# Fitting a minibinder to a leucine zipper domain-containing protein

How do you grip a surface crowded with arginine and lysine? Their flexible, positively charged side chains are comfortable in water, so a binder has to repay whatever hydration it strips away, while also fitting the aromatic and aliphatic groups between them. That is the problem posed by this site on a leucine zipper domain-containing protein from Gammaproteobacteria.

Target sequence: MNSHKHARLTPMGRALLVSRVLEMGWTVVAASHAAGISCRTGYKWLARFKAEGPSGLLDRSSRPRRMPRAMSAEEQSNLELLRRQRWPLWRIAMRAGRGMGTVSRCMKRLGLSRLASLEP

Starting minibinder, 67 residues: SSEYVERIMRFAEAIAEDPGYLPPFMDYVDERFDDEIFSKLMQAMFEFVDYGESLDEFRRKVEAILA

Predicted starting complex, target first:
């Protein structure tokens, strides 16, 4: 279960898979096939990324999962601007270098969880 | 009726509050559905989370997938 035996993907390979799907618009099927893994394994990495951000793509033994940093008022304002541009949570998380959970909680505090609520 | 639809809707409520429930949801559908249905349910849930879709819109997608 350690990083010595891989499920074929390194953390860099997992990040590439996520980028192909989320940034490049590939289907999960195509991205998984290119990575030499099953579609189910591809969805597992995407779900981890959406739950934990980039740290969710690390091997468990090497991840610093329990190290949250306080978000400044300036950072929160930047996230709000991105959400008001109708960015999905994953894109905001990637731009901010934050976990999706952190971004989601921030959006909830601001009342921006639903994009439909951004009507003028 | 579909116990699956109602269980999936409970996951959606939890995920709307905390995306940390995405991996448990993935485990739930992985154990219960073939590759086609699994993929459709995961994609629908990702869209729900990323775009903040309503629960009603998400339910319609789930019902169509499981029909």
């Amino acid at each position: 279960m350690n990083s010595h035996k891989h499920a074929r993907l390194t953390p860099m390979g997992r990040a590439l898979l996520v980028s192909r799907v989320l940034e490049m618009g590939w289907t999960v099927v195509a991205a998984s096939h290119a990575a030499g893994i099953s579609c189910r394994t591809g969805y597992k990495w995407l779900a981890r990324f959406k739950a934990e951000g980039p740290s969710g793509l690390l091997d468990r033994s090497s991840r610093p999962r329990r190290m949250p940093r306080a978000m400044s008022a300036e950072e929160q304002s930047n996230l709000e601007l991105l959400r008001r541009q109708r960015w999905p949570l994953w894109r905001i998380a990637m731009r901010a270098g934050r976990g999706m959970g952190t971004v989601s909680r921030c959006m909830k505090r601001l009342g921006l969880s639903r994009l439909a609520s951004l009507e003028p | 009726s579909s116990e699956y639809v109602e269980r999936i809707m409970r996951f959606a409520e939890a995920i709307a509050e905390d995306p940390g429930y995405l991996p448990p949801f993935m485990d739930y559908v992985d154990e219960r559905f073939d590759d086609e249905i699994f993929s459709k349910l995961m994609q629908a849930m990702f869209e729900f989370v990323d775009y903040g879709e309503s629960l009603d819109e998400f339910r319609r997608k789930v019902e169509a997938i499981l029909a």

All structures and binding effects here come from computation, not measurement. Each round applies substitutions to the baseline, the best design so far.

## Round 1: L22A/Y51L

What happens when binder Leu22 and Tyr51 both shrink?

Result: Predicted affinity decreases sharply. In the baseline, Leu22 in helix 2 rests against target Lys50, and Tyr51 in helix 3 against target Pro88 and Leu115. Smaller side chains may cover these poorly, but the variant cannot be placed reliably.

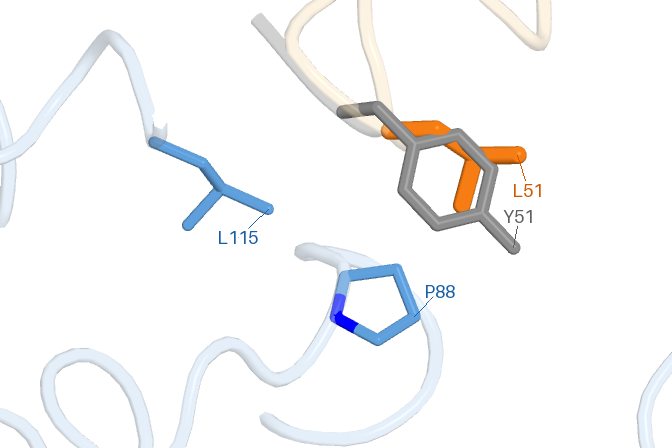
Y51L overlaid on the earlier pose, with the old side chain gray, the new one orange, and target Pro88 and Leu115 blue. Each close-up shows one of several predicted models, with close polar atoms joined by dashes; the text goes by what most predictions agree on, which may be fewer bonds.

## Round 2: F33H/D34Y/F38L

How does reworking the binder's loop and the start of helix 3 play out?

Result: The modelled interaction gets much weaker. Originally, binder Phe33 makes a backbone hydrogen bond to target Arg40, Asp34 grazes that arginine, and Phe38 lies against target Arg40 and Tyr43. Removing an acid and an aromatic contact here may hurt, though no dependable pose confirms it.

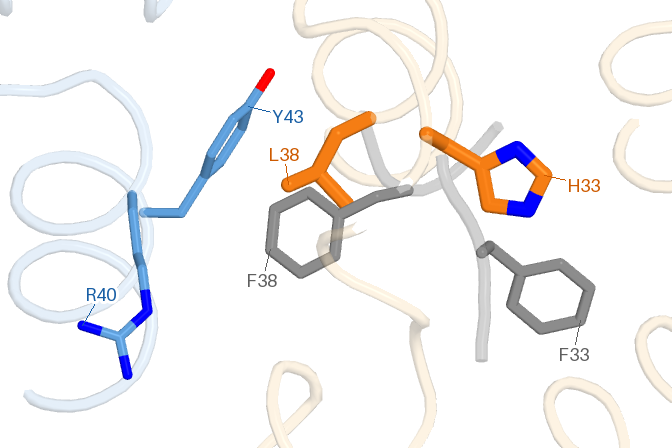
F38L and F33H beside target Arg40 and Tyr43.

## Round 3: F11L/Q43E

What comes of a leucine in helix 1 and an acid in helix 3?

Result: Predicted affinity increases, and this becomes the baseline. Binder Gln43 only brushes target Tyr43, whereas Glu43 leans on it and forms a hydrogen bond, plausibly because a carboxylate is a good partner for a phenolic hydroxyl. Binder position 11 makes no lasting contact either way, although an indirect contribution remains possible.

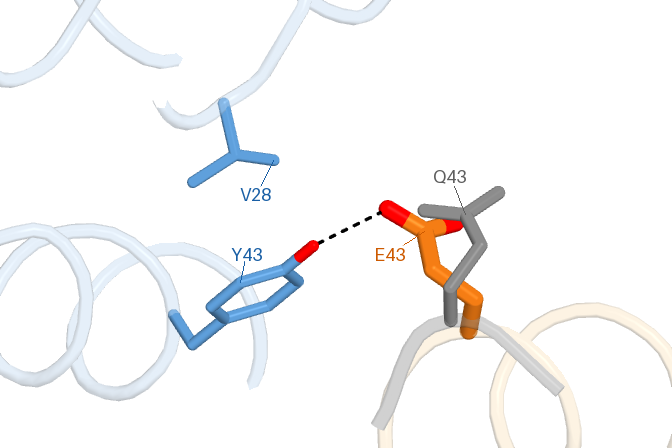
Q43E with target Val28 and Tyr43.

## Round 4: S39T/F46L

What if helix 3 gains a methyl group and gives up a ring?

Result: Predicted affinity decreases steeply. Binder Ser39 touches target Tyr43, while binder Phe46 spans target Tyr43, Leu46, Ala47 and Lys50. Leucine may be too small for that patch, or threonine too crowded; the variant's placement is too uncertain to tell.

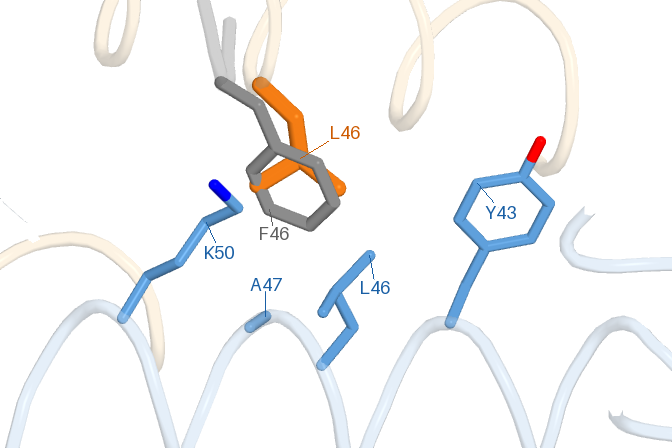
F46L with target Tyr43, Leu46, Ala47 and Lys50.

## Round 5: P23V/E31D/S39A

How do valine and aspartate in helix 2 combine with alanine in helix 3?

Result: The modelled interaction gets much stronger, and all three substitutions carry forward. Binder Val23 meets target Arg48, where proline meets Ala51. Binder Ala39 still touches target Tyr43, and binder position 31 stays out of steady contact. Binder Met26 and Asp30 gain packing against target Ala47 and Lys44 respectively, while binder Asp50 loses its packing against target Trp90. Removing proline may let helix 2 settle differently, and alanine favors helices, but neither effect is isolated.

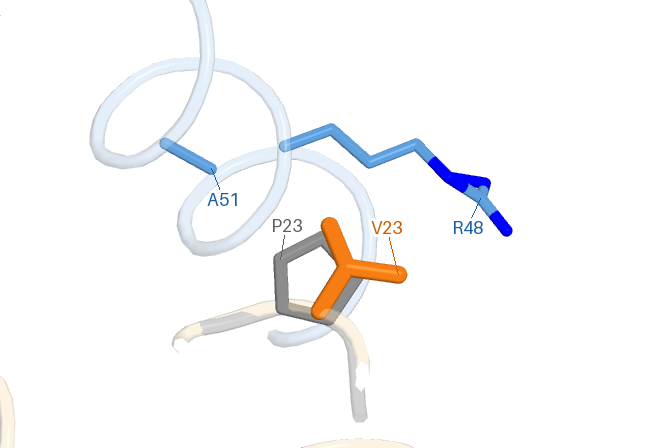
P23V near target Arg48 and Ala51.

## Round 6: G20D/F38Y/E43D

What follows from adding an acid, adding a hydroxyl and shortening binder Glu43?

Result: A large decrease in predicted affinity. The local contacts don't explain it, since all three positions keep their partners. Elsewhere, helix 3 gains contacts, but binder Leu22, Met26 and Asp30 lose packing against target Ala51, Ala47 and Lys44, suggesting a less snug helix 2.

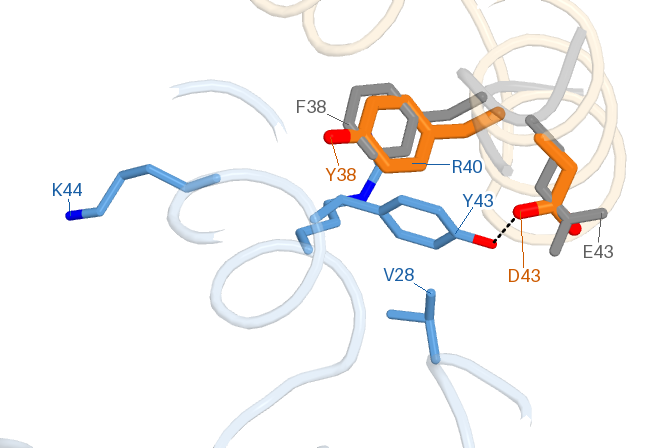
F38Y and E43D among target Val28, Arg40, Tyr43 and Lys44.

## Round 7: E17Q/M26Y

What happens when helix 1 loses a charge and helix 2 gains a ring?

Result: Predicted affinity increases, so both join the baseline. Binder Met26 touches target Lys44 and Ala47; Tyr26 instead lies against target Arg40, Tyr43 and Lys44 and hydrogen-bonds to the Arg40 backbone. A broad ring with a polar tip seems suited to these long side chains. Meanwhile, binder Gln17 trades a salt bridge with target Lys108 for a hydrogen bond, and binder Asp30 lets go of target Lys44.

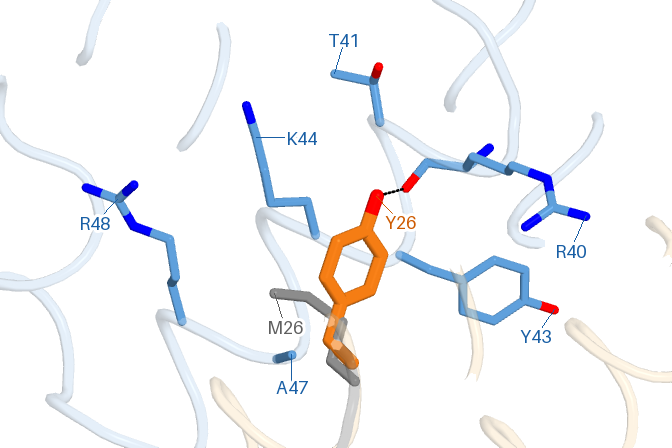
M26Y with target Arg40, Tyr43, Lys44 and Ala47.

## Round 8: F46Y/D50E

How does helix 3 take two conservative swaps?

Result: The modelled interaction becomes far weaker. Binder Tyr46 keeps the ring's contacts and adds hydrogen bonds to the target backbone. But binder Asp50 has a salt bridge with target Lys50 and backbone-mediated hydrogen bonds with target Arg83, Leu89 and Trp90, while Glu50 retains only the contact with target Pro88. Binder Tyr51 also disengages. The longer acid may not fit this junction.

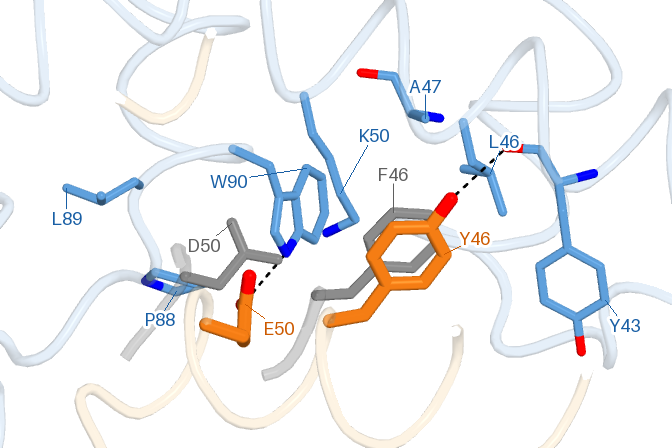
F46Y and D50E with target Tyr43, Ala47, Lys50, Pro88 and Trp90.

## Round 9: F46V/E57Q

What about valine in helix 3 and an amide in helix 4?

Result: Predicted affinity decreases greatly, and no trustworthy pose emerges. Valine probably cannot span the patch under binder Phe46, and glutamine lacks the charge for binder Glu57's salt bridge with target Arg114.

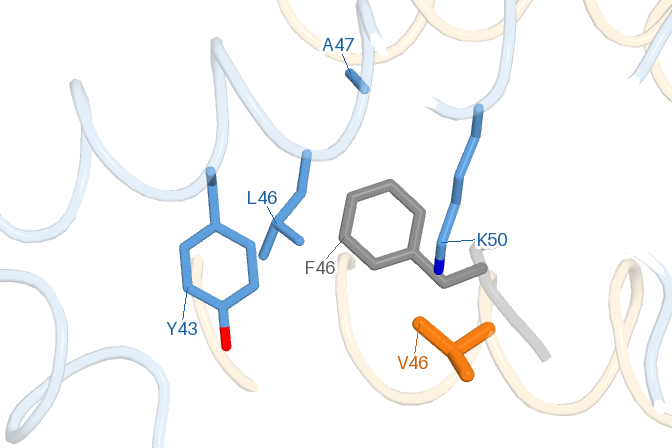
F46V with target Tyr43, Leu46, Ala47 and Lys50.

## Round 10: D50M/Y51R/E57L

What if two acids turn hydrophobic and a tyrosine becomes arginine?

Result: The modelled interaction gets weaker, and the binder moves. Its Met50 exchanges aspartate's polar network for packing against target Leu22, Lys50 and Trp90. Binder Arg51 and Leu57 find no stable partners, giving up target Pro88, Leu115 and Arg114. A more positive binder plausibly suits this basic surface less well.

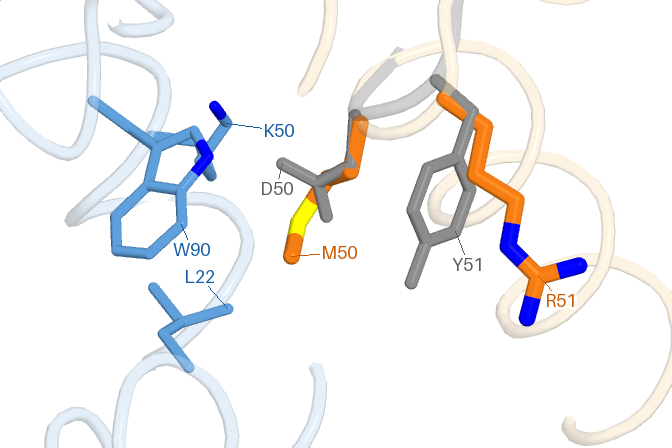
D50M and Y51R with target Leu22, Lys50 and Trp90, the old binder overlaid on the new pose.

## Round 11: L22I/V23A/F46L

How does reshaping three hydrophobic side chains fare?

Result: Predicted affinity decreases markedly. Binder Ile22 picks up target Ala47, but binder Leu46 loses it, and binder Ala23 no longer reaches target Arg48. Binder Asp50 also parts from target Arg83, Pro88 and Leu89, so thinner packing may unsettle neighboring contacts.

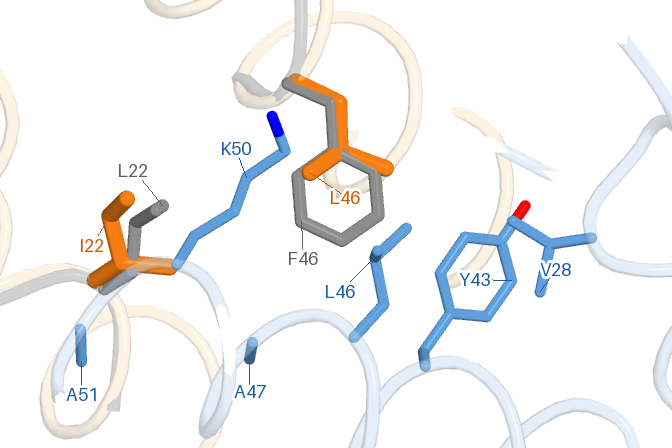
F46L and L22I with target Tyr43, Leu46, Ala47 and Lys50, the old binder overlaid on the new pose.

## Round 12: Q17E/D30N

What does moving a charge from helix 2 to helix 1 do?

Result: Predicted affinity is about unchanged, and the baseline stays. Binder Glu17 restores the salt bridge with target Lys108, while binder Asn30 replaces the one with target Arg40 by a hydrogen bond. The effects may cancel, or both may be small.

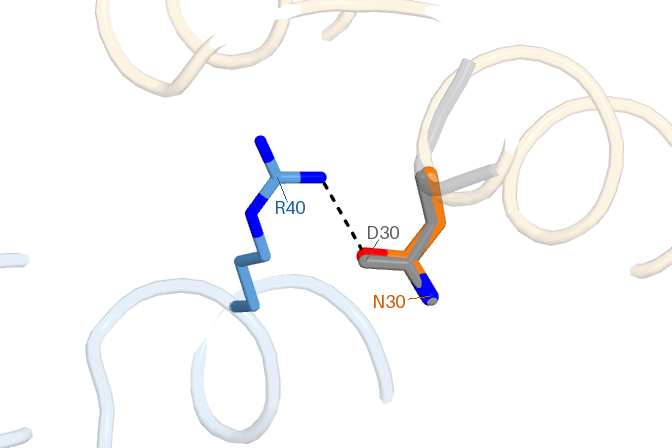
D30N beside target Arg40.

## Round 13: Y26F/D50G

What happens without binder Tyr26's hydroxyl and Asp50's side chain?

Result: The modelled interaction gets considerably weaker. Phe26 keeps the ring's packing but cannot hydrogen-bond to the target Arg40 backbone. Gly50 loses all steady contact, even through its backbone, perhaps because the aspartate side chain helps hold that segment in place.

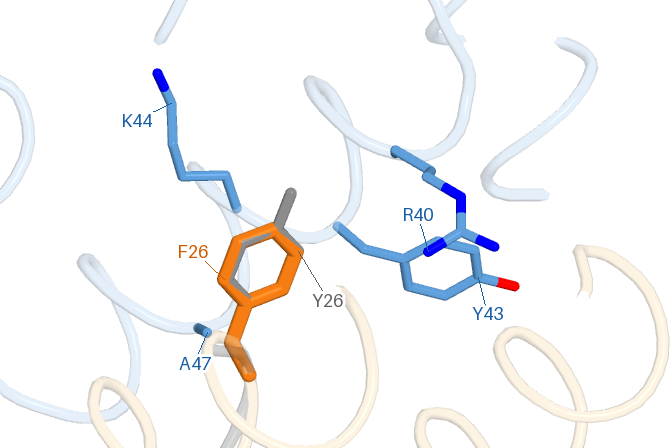
Y26F with target Arg40, Tyr43, Lys44 and Ala47, the old binder overlaid on the new pose.

## Round 14: Y51N/S54T

How do asparagine at the end of helix 3 and threonine in the next loop compare?

Result: The modelled interaction holds roughly steady, and neither is kept. Binder Asn51 only skims target Leu115, giving up tyrosine's packing, and binder position 54 remains marginal to target Arg114. Binder Asp50 also loses hydrogen bonds, though its salt bridge survives. The contacts don't explain why these losses cost so little.

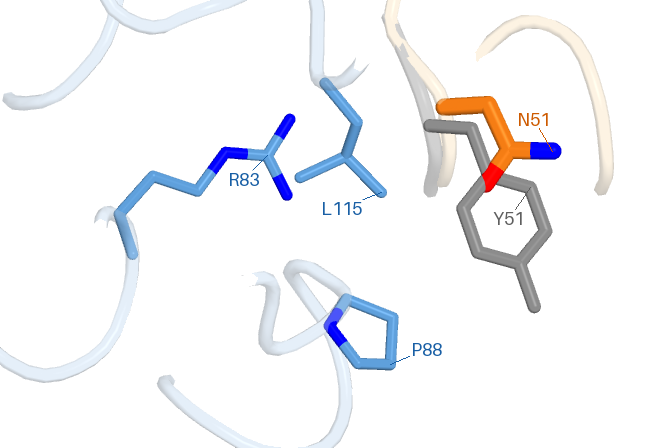
Y51N near target Arg83, Pro88 and Leu115.

## Round 15: D34Y/D50L/G52W

What if bulkier residues replace two aspartates and a glycine?

Result: Predicted affinity decreases drastically, with the binder repositioned. Its Tyr34 and Trp52 lose backbone hydrogen bonds to target Arg40 and Arg114, and its Leu50 has no lasting contact. The tryptophan does reach target Ser104 and Lys108, apparently too little to repay the lost polar interactions.

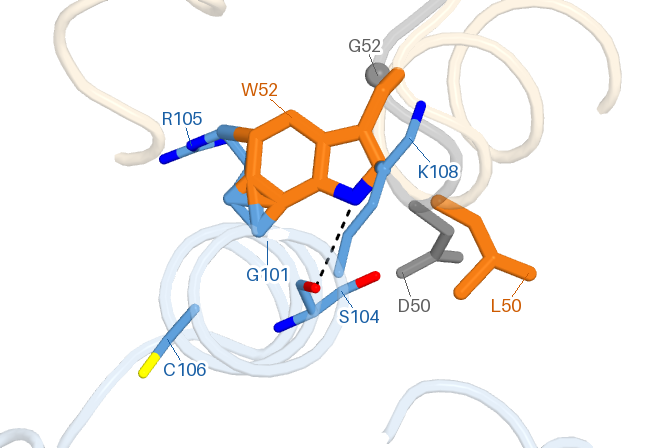
D50L and G52W with target Gly101, Ser104 and Lys108, the old binder overlaid on the new pose.

## Round 16: A16E/P19I

What do an acid and an isoleucine do where helices 1 and 2 meet?

Result: Predicted affinity hardly moves, leaving the baseline in place. Binder position 16 stays peripheral, near target Lys108. Binder Ile19 touches target Ala51 in place of proline's partners, Gly101 and Ser104, seemingly an even trade.

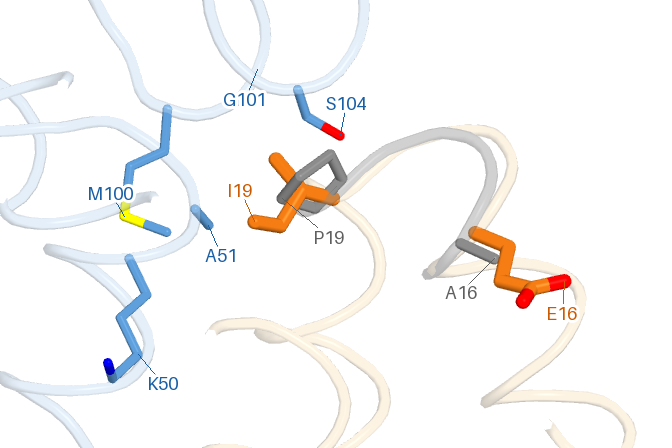
P19I and A16E with target Ala51, Met100, Gly101 and Ser104.

## Round 17: P19L/E43D

And leucine at binder position 19, paired with a shorter acid in helix 3?

Result: The modelled interaction is about as strong as before, so the baseline stands. Binder Leu19 switches to target Met100, and binder Asp43 preserves the hydrogen bond and packing with target Tyr43. This suggests E43D alone does not account for round 6.

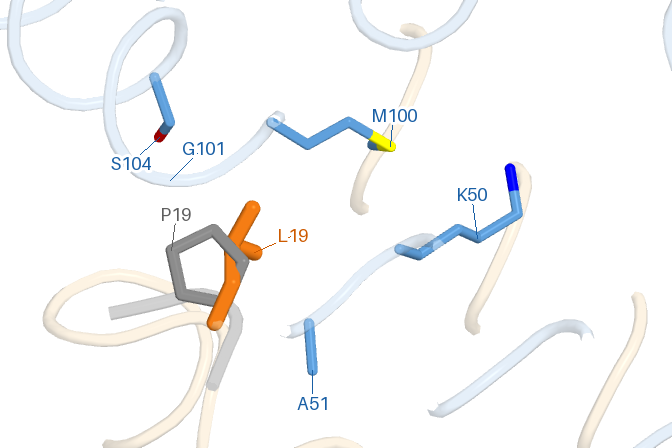
P19L near target Met100, Gly101 and Ser104.

## Round 18: Y26L/F46H/Y51S

What comes of exchanging three aromatic residues at once?

Result: Predicted affinity decreases substantially. Binder Leu26 loses target Arg40 and Tyr43, and binder Ser51 drops out of steady contact. Binder His46 hydrogen-bonds to target Lys50 but misses Ala47. Reduced hydrophobic coverage is a plausible cause.

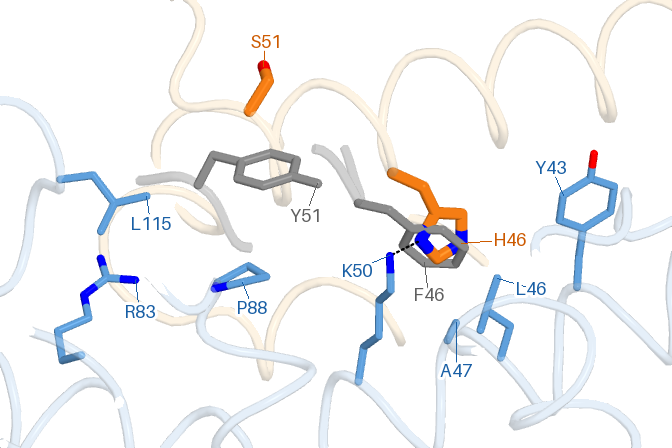
F46H and Y51S with target Tyr43, Lys50, Pro88 and Leu115.

## Round 19: E43K/D50L

What if one helix 3 acid turns basic and another hydrophobic?

Result: The modelled interaction gets weaker, and the binder settles differently. Its Lys43 loses the hydrogen bond to target Tyr43, as expected of a side chain that cannot accept one. Its Leu50 rests against target Leu22 and Lys50 but lacks aspartate's charge, which may contribute to the loss.

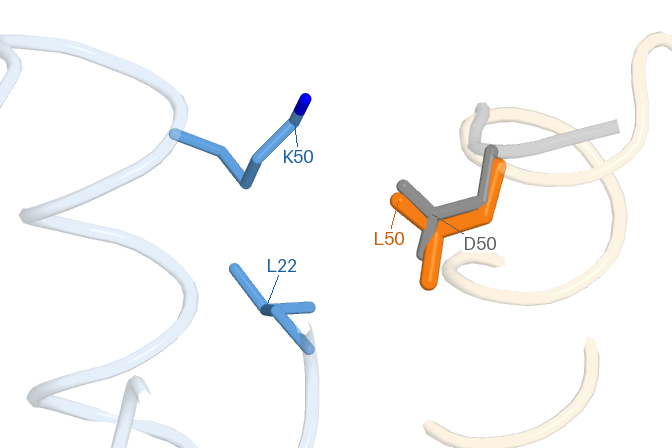
D50L with target Leu22 and Lys50, the old binder overlaid on the new pose.

## The final design

The best design overall comes from round 7 and carries F11L/E17Q/P23V/M26Y/E31D/S39A/Q43E. Its predicted affinity is far higher than the starting design's, and its interface is modelled with confidence.

Final sequence: SSEYVERIMRLAEAIAQDPGYLVPFYDYVDDRFDDEIFAKLMEAMFEFVDYGESLDEFRRKVEAILA

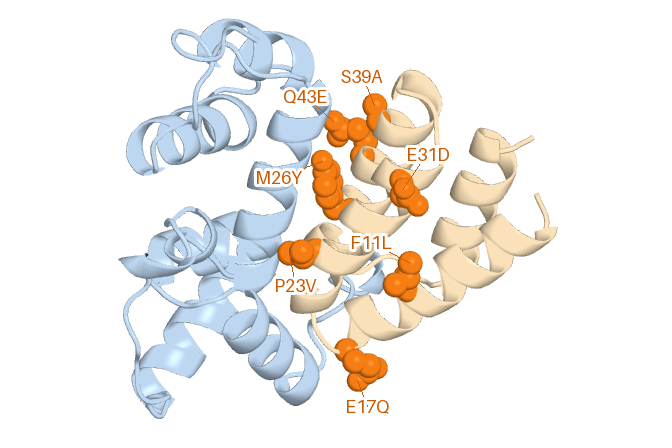
The final complex, with the target pale blue, the binder pale orange and side chains that differ from the start as orange spheres.

## What this target wants from a binder

The predictions favor aromatic packing along the target helix from Arg40 to Lys50, flanked by acids. Because substitutions always come in groups, each position's preference is an inference.

At the center, the favored binder residues are Tyr26, Phe38, Met42 and Phe46, gathered around target Tyr43, with a small Ala39 and either acid at binder position 43. Binder Leu22 and Val23 extend the hydrophobic contact to target Lys50 and Arg48.

On one flank, binder Asp30, Asp35 and the loop backbone engage target Arg40. On the other, binder Asp50 links target Lys50 with the Pro88 to Trp90 segment, and binder Glu57 pairs with target Arg114. Binder positions 16, 17, 19 and 54 look more permissive, and position 51 tolerates asparagine in one combination.

Above all, the predictions argue against replacing binder Phe46 or Asp50: every variant that does so has lower predicted affinity, even with close relatives such as tyrosine and glutamate. They also disfavor combinations that trim the central hydrophobic side chains or trade interface acids for hydrophobic or basic residues.